Q: The target is a TfoX N-terminal domain-containing protein from Acetobacteraceae, with the sequence: MNYDPAVLQKILTIPELAEFDLSFKPMFGGIMGYAGGKVFASLSNVGLALKMSGKDREALLALPGACALRYEPESAPSKTYVVVPESLHTRLDELKIWVARSIAALPAKKSH

The starting design is a 75-residue minibinder: SELSEEIKRELLKLKARLFAGKFFGEGPDVSKEEFAEIARKAFEEFAKKYGVSKEIIERELEEFLKTIEEFAKAQ

This is the structural model for those sequences.
Amino acid sequence: MNYDPAVLQKILTIPELAEFDLSFKPMFGGIMGYAGGKVFASLSNVGLALKMSGKDREALLALPGACALRYEPESAPSKTYVVVPESLHTRLDELKIWVARSIAALPAKKSH
Amino acid sequence: SELSEEIKRELLKLKARLFAGKFFGEGPDVSKEEFAEIARKAFEEFAKKYGVSKEIIERELEEFLKTIEEFAKAQ
């Protein structure tokens, strides 16, 4: 249960992300991040993970220090969630791009 | 009625493990009903191990499964 939620507060201050109706909620040993009610992120003792797909997932995985999310060391890696390099927790100009890409891939909100 | 802090911590660990296995795991998707049965068995074993009453563990399981269902809708 060792993680620093400060990165989530920083994400909430990013003006380019304000339109996405971001919220964070504690959930069994971590914090889950939502954009417009859809899950895009997880923060826990294994790091800050973003829900990614397609080419954006591959691009994030290519960064040094990124890895597919594993809940336990022996678990198979997640097919969607990618743990960002820890260095991005203090590089908000870079982090915001990945957050926006994660959110852009979420299911669209439907009217009625 | 109320659970000790030690038992609350252990129950949280159980909940975290089940949650992560469901939503971050690699395995084939289990049905809502299959997951509920897996969770029920785990909560019953937990109650036996820690001496938690049937009434308390059933309430905790119901609340857990509601949270899981709401989370699944946000995926």
């Amino acid at each position: 249960m060792n993680y620093d939620p400060a990165v989530l507060q920083k994400i909430l201050t990013i003006p380019e992300l304000a339109e996405f109706d971001l919220s964070f909620k504690p959930m069994f040993g971590g914090i889950m991040g939502y954009a417009g009610g859809k899950v895009f992120a997880s923060l826990s003792n294994v790091g800050l993970a973003l829900k990614m797909s397609g080419k954006d997932r591959e691009a994030l995985l290519a960064l040094p220090g990124a890895c597919a999310l594993r809940y336990e060391p022996e678990s198979a890696p997640s097919k969607t969630y990618v743990v960002v390099p820890e260095s991005l927790h203090t590089r908000l100009d870079e982090l915001k791009i990945w957050v926006a890409r994660s959110i852009a891939a979420l299911p669209a909100k439907k009217s009625h | 009625s109320e659970l000790s802090e030690e038992i609350k911590r252990e129950l949280l660990k159980l909940k975290a493990r089940l949650f992560a296995g469901k939503f971050f795991g690699e395995g084939p998707d289990v049905s809502k009903e299959e997951f509920a049965e897996i969770a029920r068995k785990a909560f019953e074993e937990f109650a036996k191990k820690y001496g938690v009453s049937k009434e308390i563990i059933e309430r905790e399981l119901e609340e857990f499964l509601k949270t899981i269902e709401e989370f699944a809708k946000a995926q």

How does it sit?

A: Every structure and outcome here is computed from modelled complexes, not measured. The binder's L12, K15, A16 and F19 in helix 1, with F64 and T67 in helix 3, surround the target's loop residue F28. Binder F19 and F71 meet the target's strand residue M32, and binder A74 forms a backbone hydrogen bond with target V39. From a binder loop, F24 reaches the target's M32, L69 and Y81. Each candidate makes swaps in the incumbent, the best binder so far.

Q: Is A74F predicted to outperform the starting design?

A: No, they perform alike. This helix 3 position keeps its contact with target Y34 and its backbone bond to V39, and the ring also reaches G37. There seems to be room for bulk, but no reward.

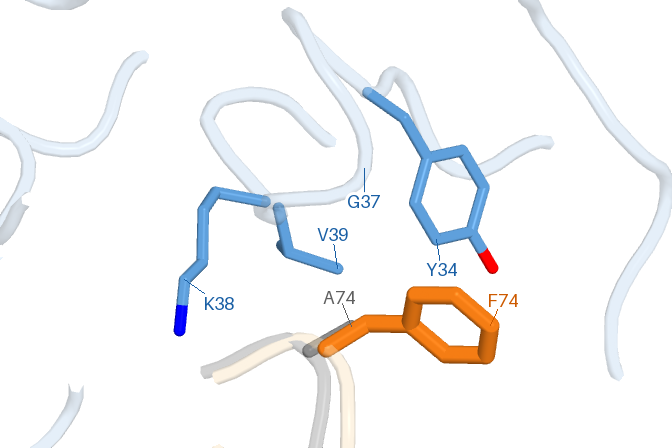
A74F beside target Y34, G37, K38 and V39, with the old side chain gray, the new one orange and the target's residues blue. Each close-up shows one of several predicted models, with close polar atoms joined by dashes; the text follows the consensus of the predictions, so the two can differ.

Q: Do A20V, F64E and F71Y together do anything to binding?

A: Yes, they are predicted to weaken it greatly, and no reliable complex emerges. The original residues touch target Y71, F28, and M32 with V39, respectively. A charge and a hydroxyl may suit those greasy surfaces poorly, but no single swap can be blamed.

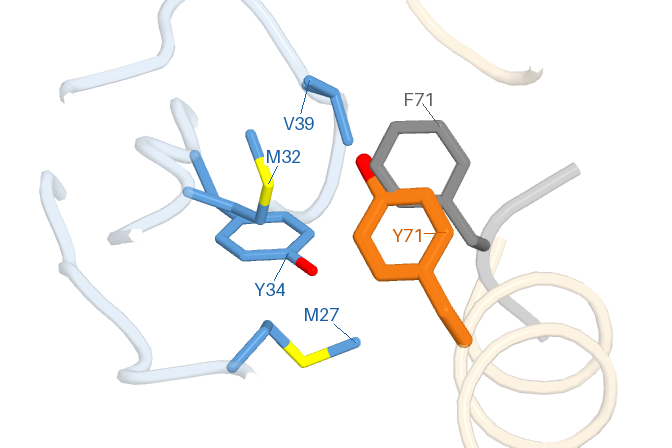
The F71Y swap with target M27, M32, Y34 and V39.

Q: Should the combination of A16Q, F24V and F71L be avoided?

A: Yes, predicted binding drops sharply, leaving the binder's placement uncertain. Binder A16 lies against target F28, while the two phenylalanines flank M32. Shrinking both rings plausibly removes too much packing, though the effects are entangled.

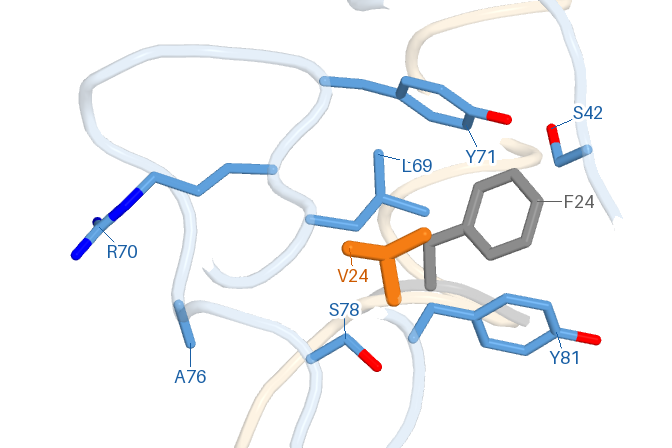
The F24V swap with target L69, Y71 and Y81 among its neighbors.

Q: How would you tag L12E: better, worse or tie?

A: A predicted tie. The helix 1 leucine rests against target F28, whereas glutamate only grazes it. That suggests a peripheral contact, where a charge can face water.

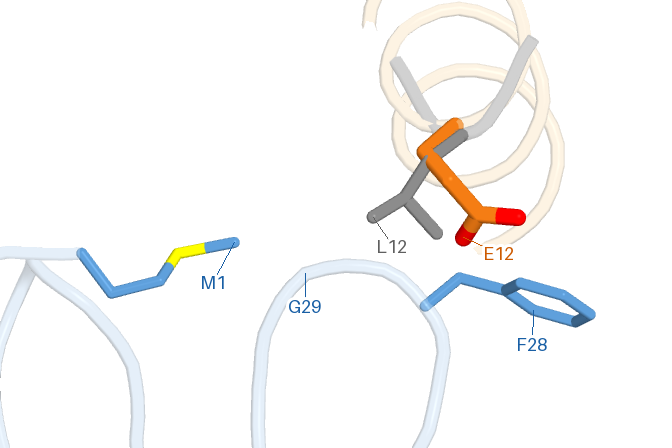
L12E near target M1, F28 and G29.

Q: Is the binder worse after Q75E?

A: Yes, it is predicted to bind worse. The terminal glutamine only brushes the target, while glutamate settles against target V39. Binder F71 loses its own contact with V39, and A74 loses its backbone bond there. The new contact may displace more useful ones.

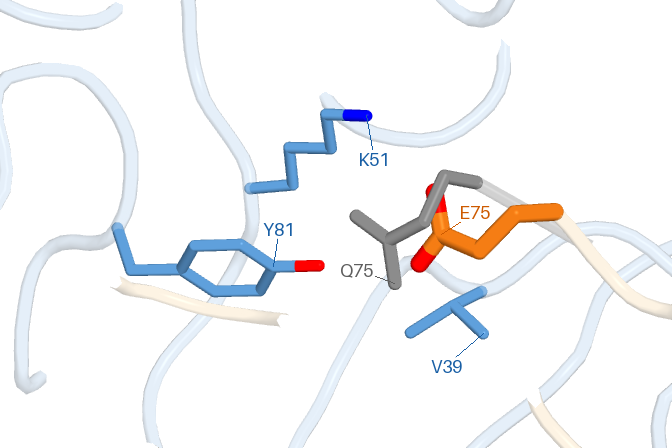
Q75E with target V39, K51 and Y81.

Q: Is it correct to say that F71S outperforms the incumbent?

A: No, it is predicted to underperform badly. Phenylalanine covers target M32 and V39, but serine merely skims Y34. The pose shifts, and binder A74's backbone bond disappears. A small polar side chain apparently cannot hold helix 3 against these hydrophobic strand residues.

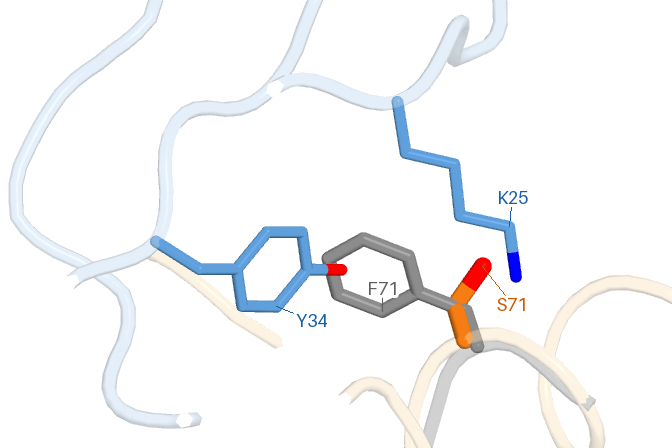
F71S with target K25 and Y34, the old binder laid onto the new pose.

Q: Does the candidate with L12V, F24G and T67A outperform the incumbent?

A: No, it underperforms in the prediction. Glycine gives up the ring's packing against target M32, L69 and Y81, valine hardly reaches F28, and alanine loses M27. Binder F19 also leaves M27 and M32. Thinner packing overall is a likely cause.

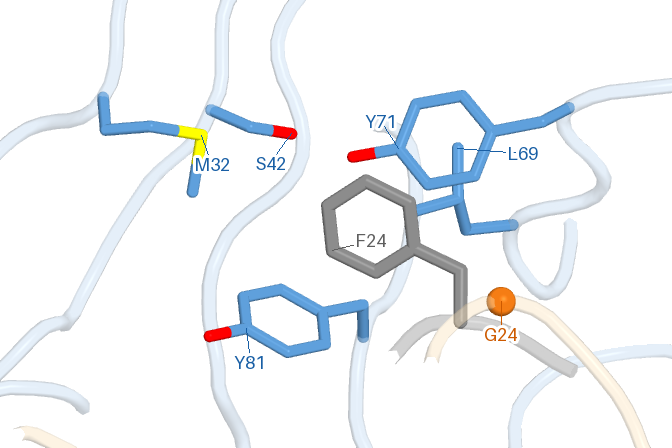
The F24G swap with target M32, L69, Y71 and Y81.

Q: Do K15M, F64M and A74G together change binding?

A: Yes, predicted binding is far weaker, with no dependable binding mode. The first two swaps alter residues touching target F28, and glycine may loosen helix 3 where it bonds to target V39. Their contributions cannot be separated.

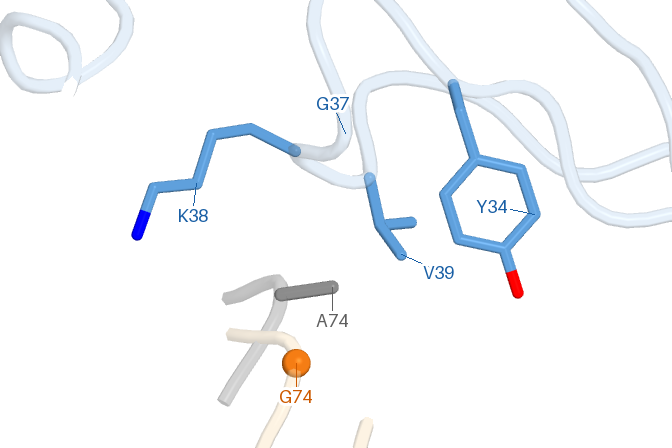
The A74G swap beside target Y34, G37, K38 and V39.

Q: Should F64P be avoided?

A: Yes, predicted binding falls steeply, and the model finds no convincing placement. Proline removes a ring that touches target F28 and also breaks the hydrogen bonding within helix 3. The damage could come from the fold as much as from the lost contact.

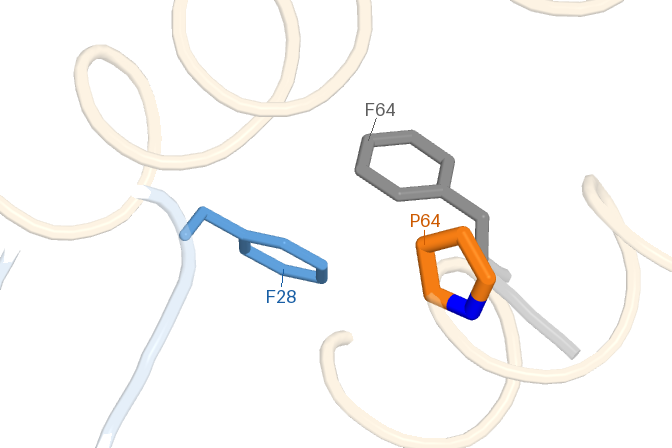
F64P near target F28, the variant laid onto the earlier design's pose.

Q: Which tag does K73Y get?

A: Worse, by a wide predicted margin, with no trustworthy complex. This helix 3 lysine hydrogen-bonds to target K38 through its backbone, which tyrosine could also do. The contacts do not explain the result.

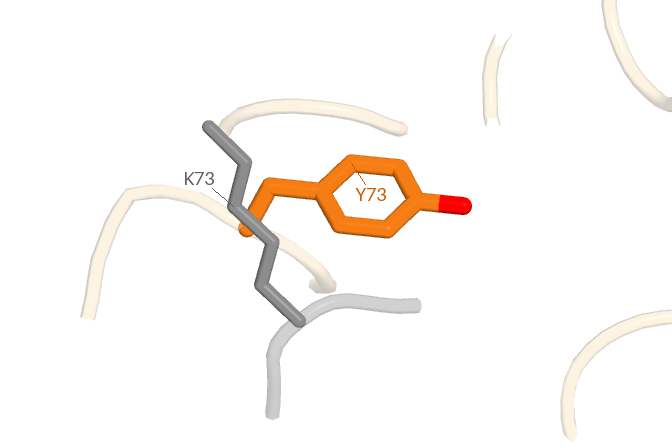
K73Y, with no target residue close enough to be drawn.

Q: Does A74V make a worse binder?

A: No, it is predicted to bind about the same. Valine keeps the backbone bond and the contact with target Y34, adding G37 and V39. As with phenylalanine, extra surface here seems to matter little.

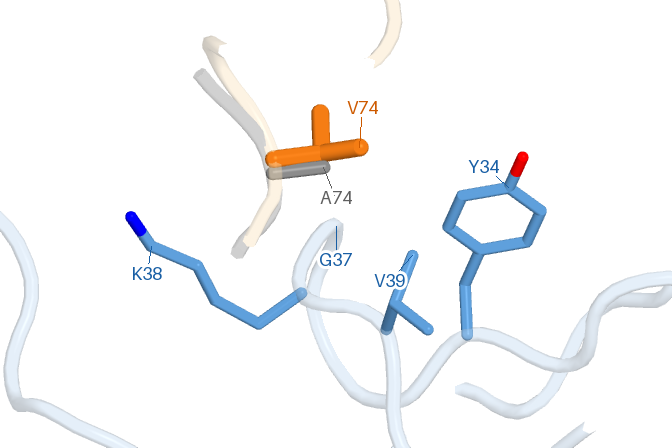
A74V with target Y34, G37, K38 and V39.

Q: Is it fair to say that A16R outperforms the incumbent?

A: Yes, it is predicted to, and it becomes the incumbent. Alanine touches only target F28. Arginine extends from helix 1 to lie against target M1 and Y71, hydrogen-bond to N45 and the Y71 backbone, and form a salt bridge with E72. Its length and charged tip probably engage polar partners that alanine cannot reach.

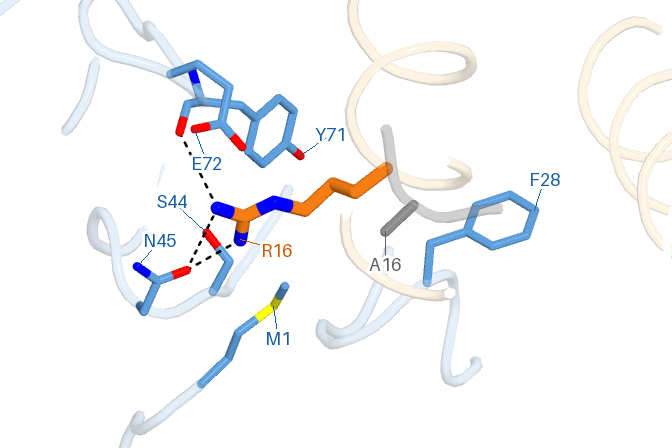
A16R among target M1, F28, N45, Y71 and E72.

Q: Does adding G21W, F24L and A74S outperform the A16R design?

A: Yes, predicted binding improves, and all three are carried forward. Binder W21 makes no lasting target contact, and S74 keeps alanine's contacts. L24 gives up target M32 but retains L69, Y71 and Y81, and its backbone bonds to S78. Binder G25 gains a backbone bond with target K79. The loop may fit more closely, though no swap earns the credit alone.

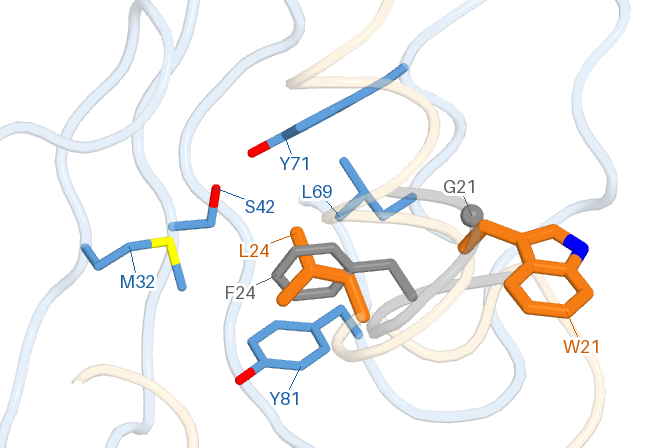
F24L and G21W, with target M32, L69, Y71 and Y81.

Q: Does E26M do anything to binding?

A: Yes, it is predicted to strengthen it, making this the incumbent. The loop glutamate touches target S78 and hydrogen-bonds to the Y71 backbone. Methionine loses that bond but lies across L69, Y71 and S78, taking over L69 from binder L24. A flexible, nonpolar side chain seems to suit this patch better.

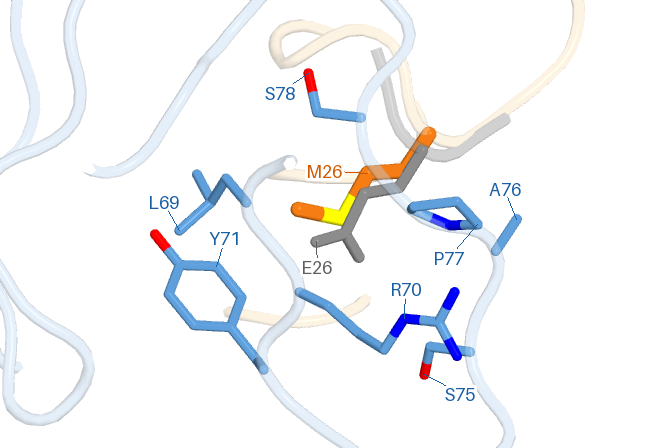
E26M beside target L69, R70, Y71 and S78.

Q: Should L24V be avoided?

A: Yes, predicted binding drops. Valine keeps leucine's contacts with target Y71, Y81 and S78, so these do not explain the loss. Binder R16 does lose its hydrogen bond to target N45, hinting that the shorter, branched side chain shifts the fit.

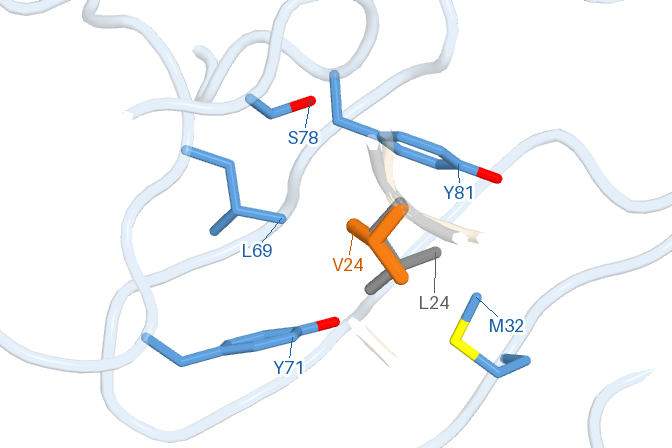
L24V with target M32, L69, Y71, S78 and Y81.

Q: Better, worse or tie for F23N?

A: A tie in the prediction. Either side chain at this helix 1 position only grazes target Y81, so it probably contributes little to the interface.

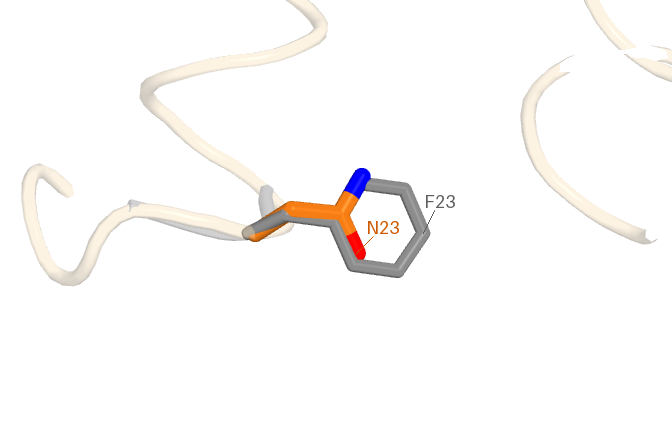
F23N, with no target residue near enough to be shown.

Q: Is the binder worse after F19N, G27P and F71Y?

A: Yes, it is predicted to bind far worse, and no credible pose is found. Binder F19 covers target M27, F28 and M32, while F71 covers M27, M32, Y34 and V39. Both become more polar as proline stiffens the loop, and any of these changes could contribute.

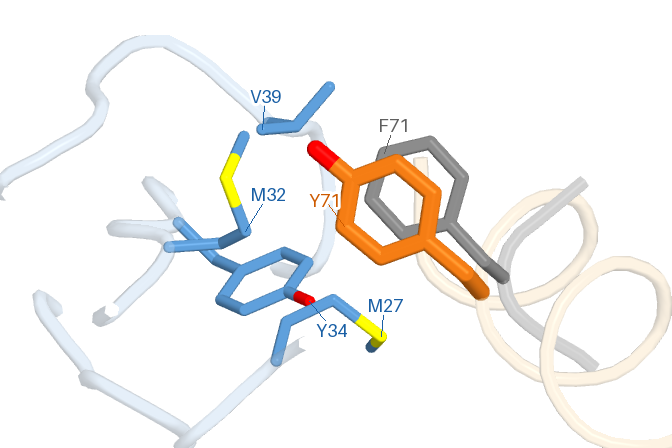
The F71Y swap with target M27, M32, Y34 and V39, the variant laid onto the earlier design's pose.

Q: Is it correct that F71I outperforms the incumbent?

A: No, it is predicted to underperform. Isoleucine keeps target M27 but loses M32, Y34 and V39. Binder S74 trades its bond with V39 for one to the G37 backbone. Hydrophobicity alone seems insufficient without the ring's reach and flat shape.

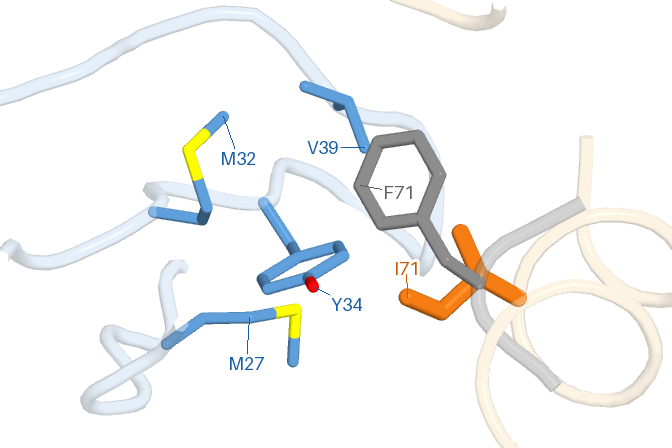
F71I with target M27, M32, Y34 and V39.

Q: Does F71Y alone outperform the incumbent?

A: No, its predicted binding is weaker. Tyrosine retains target M27 and Y34 but loses M32 and V39, and binder S74's backbone bond goes too. The hydroxyl probably crowds this nonpolar site or is costly to bury there.

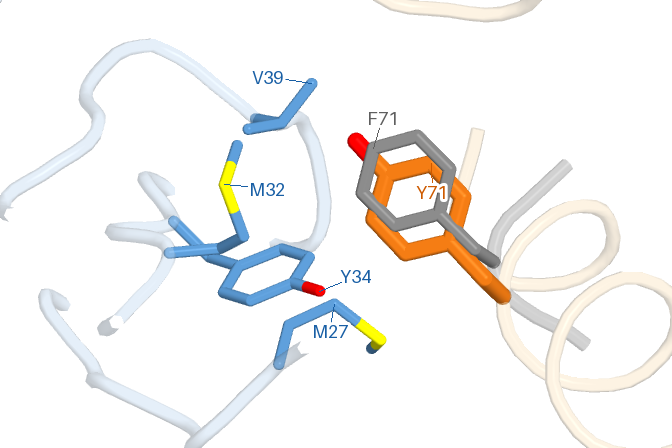
F71Y alone, with target M27, M32, Y34 and V39.

Q: Which design comes out best overall?

A: The one carrying A16R, G21W, F24L, E26M and A74S. It is predicted to bind far better than the start, with a confidently modelled interface. Its sequence is: SELSEEIKRELLKLKRRLFAWKFLGMGPDVSKEEFAEIARKAFEEFAKKYGVSKEIIERELEEFLKTIEEFAKSQ

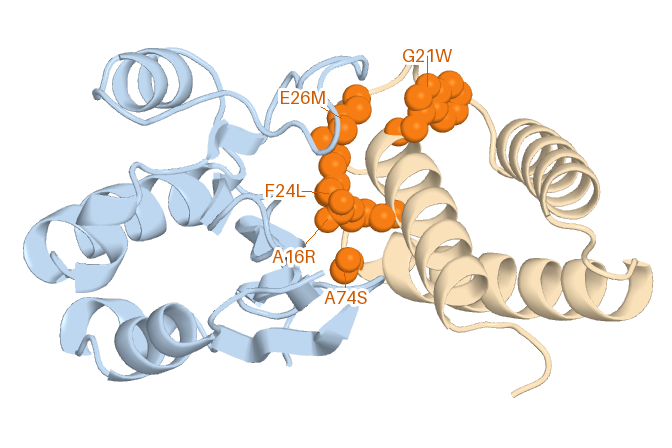
The whole final complex, target pale blue and binder pale orange, with side chains that differ from the start as orange spheres.

Q: What does this target want from a binder?

A: The predictions favor a hydrophobic core over the target's M27, F28, M32, Y34 and V39, supplied mainly by binder F19, F64, T67 and F71. The evidence is clearest at binder position 71, where phenylalanine beats serine, isoleucine and tyrosine. They also favor arginine at 16, reaching target N45 and Y71, and a binder loop with leucine at 24 and methionine at 26 against target L69, Y71 and Y81.

Backbone bonds complete the fit, from binder 24 and 25 to target S78 and K79, and from binder 74 to target V39, a bond lost in several weaker candidates. Binder positions 12, 23 and 74 tolerate the single swaps tried. The predictions argue against valine at 24, proline at 64, tyrosine at 73, glutamate at 75, and shrinking or adding polarity to several core residues at once.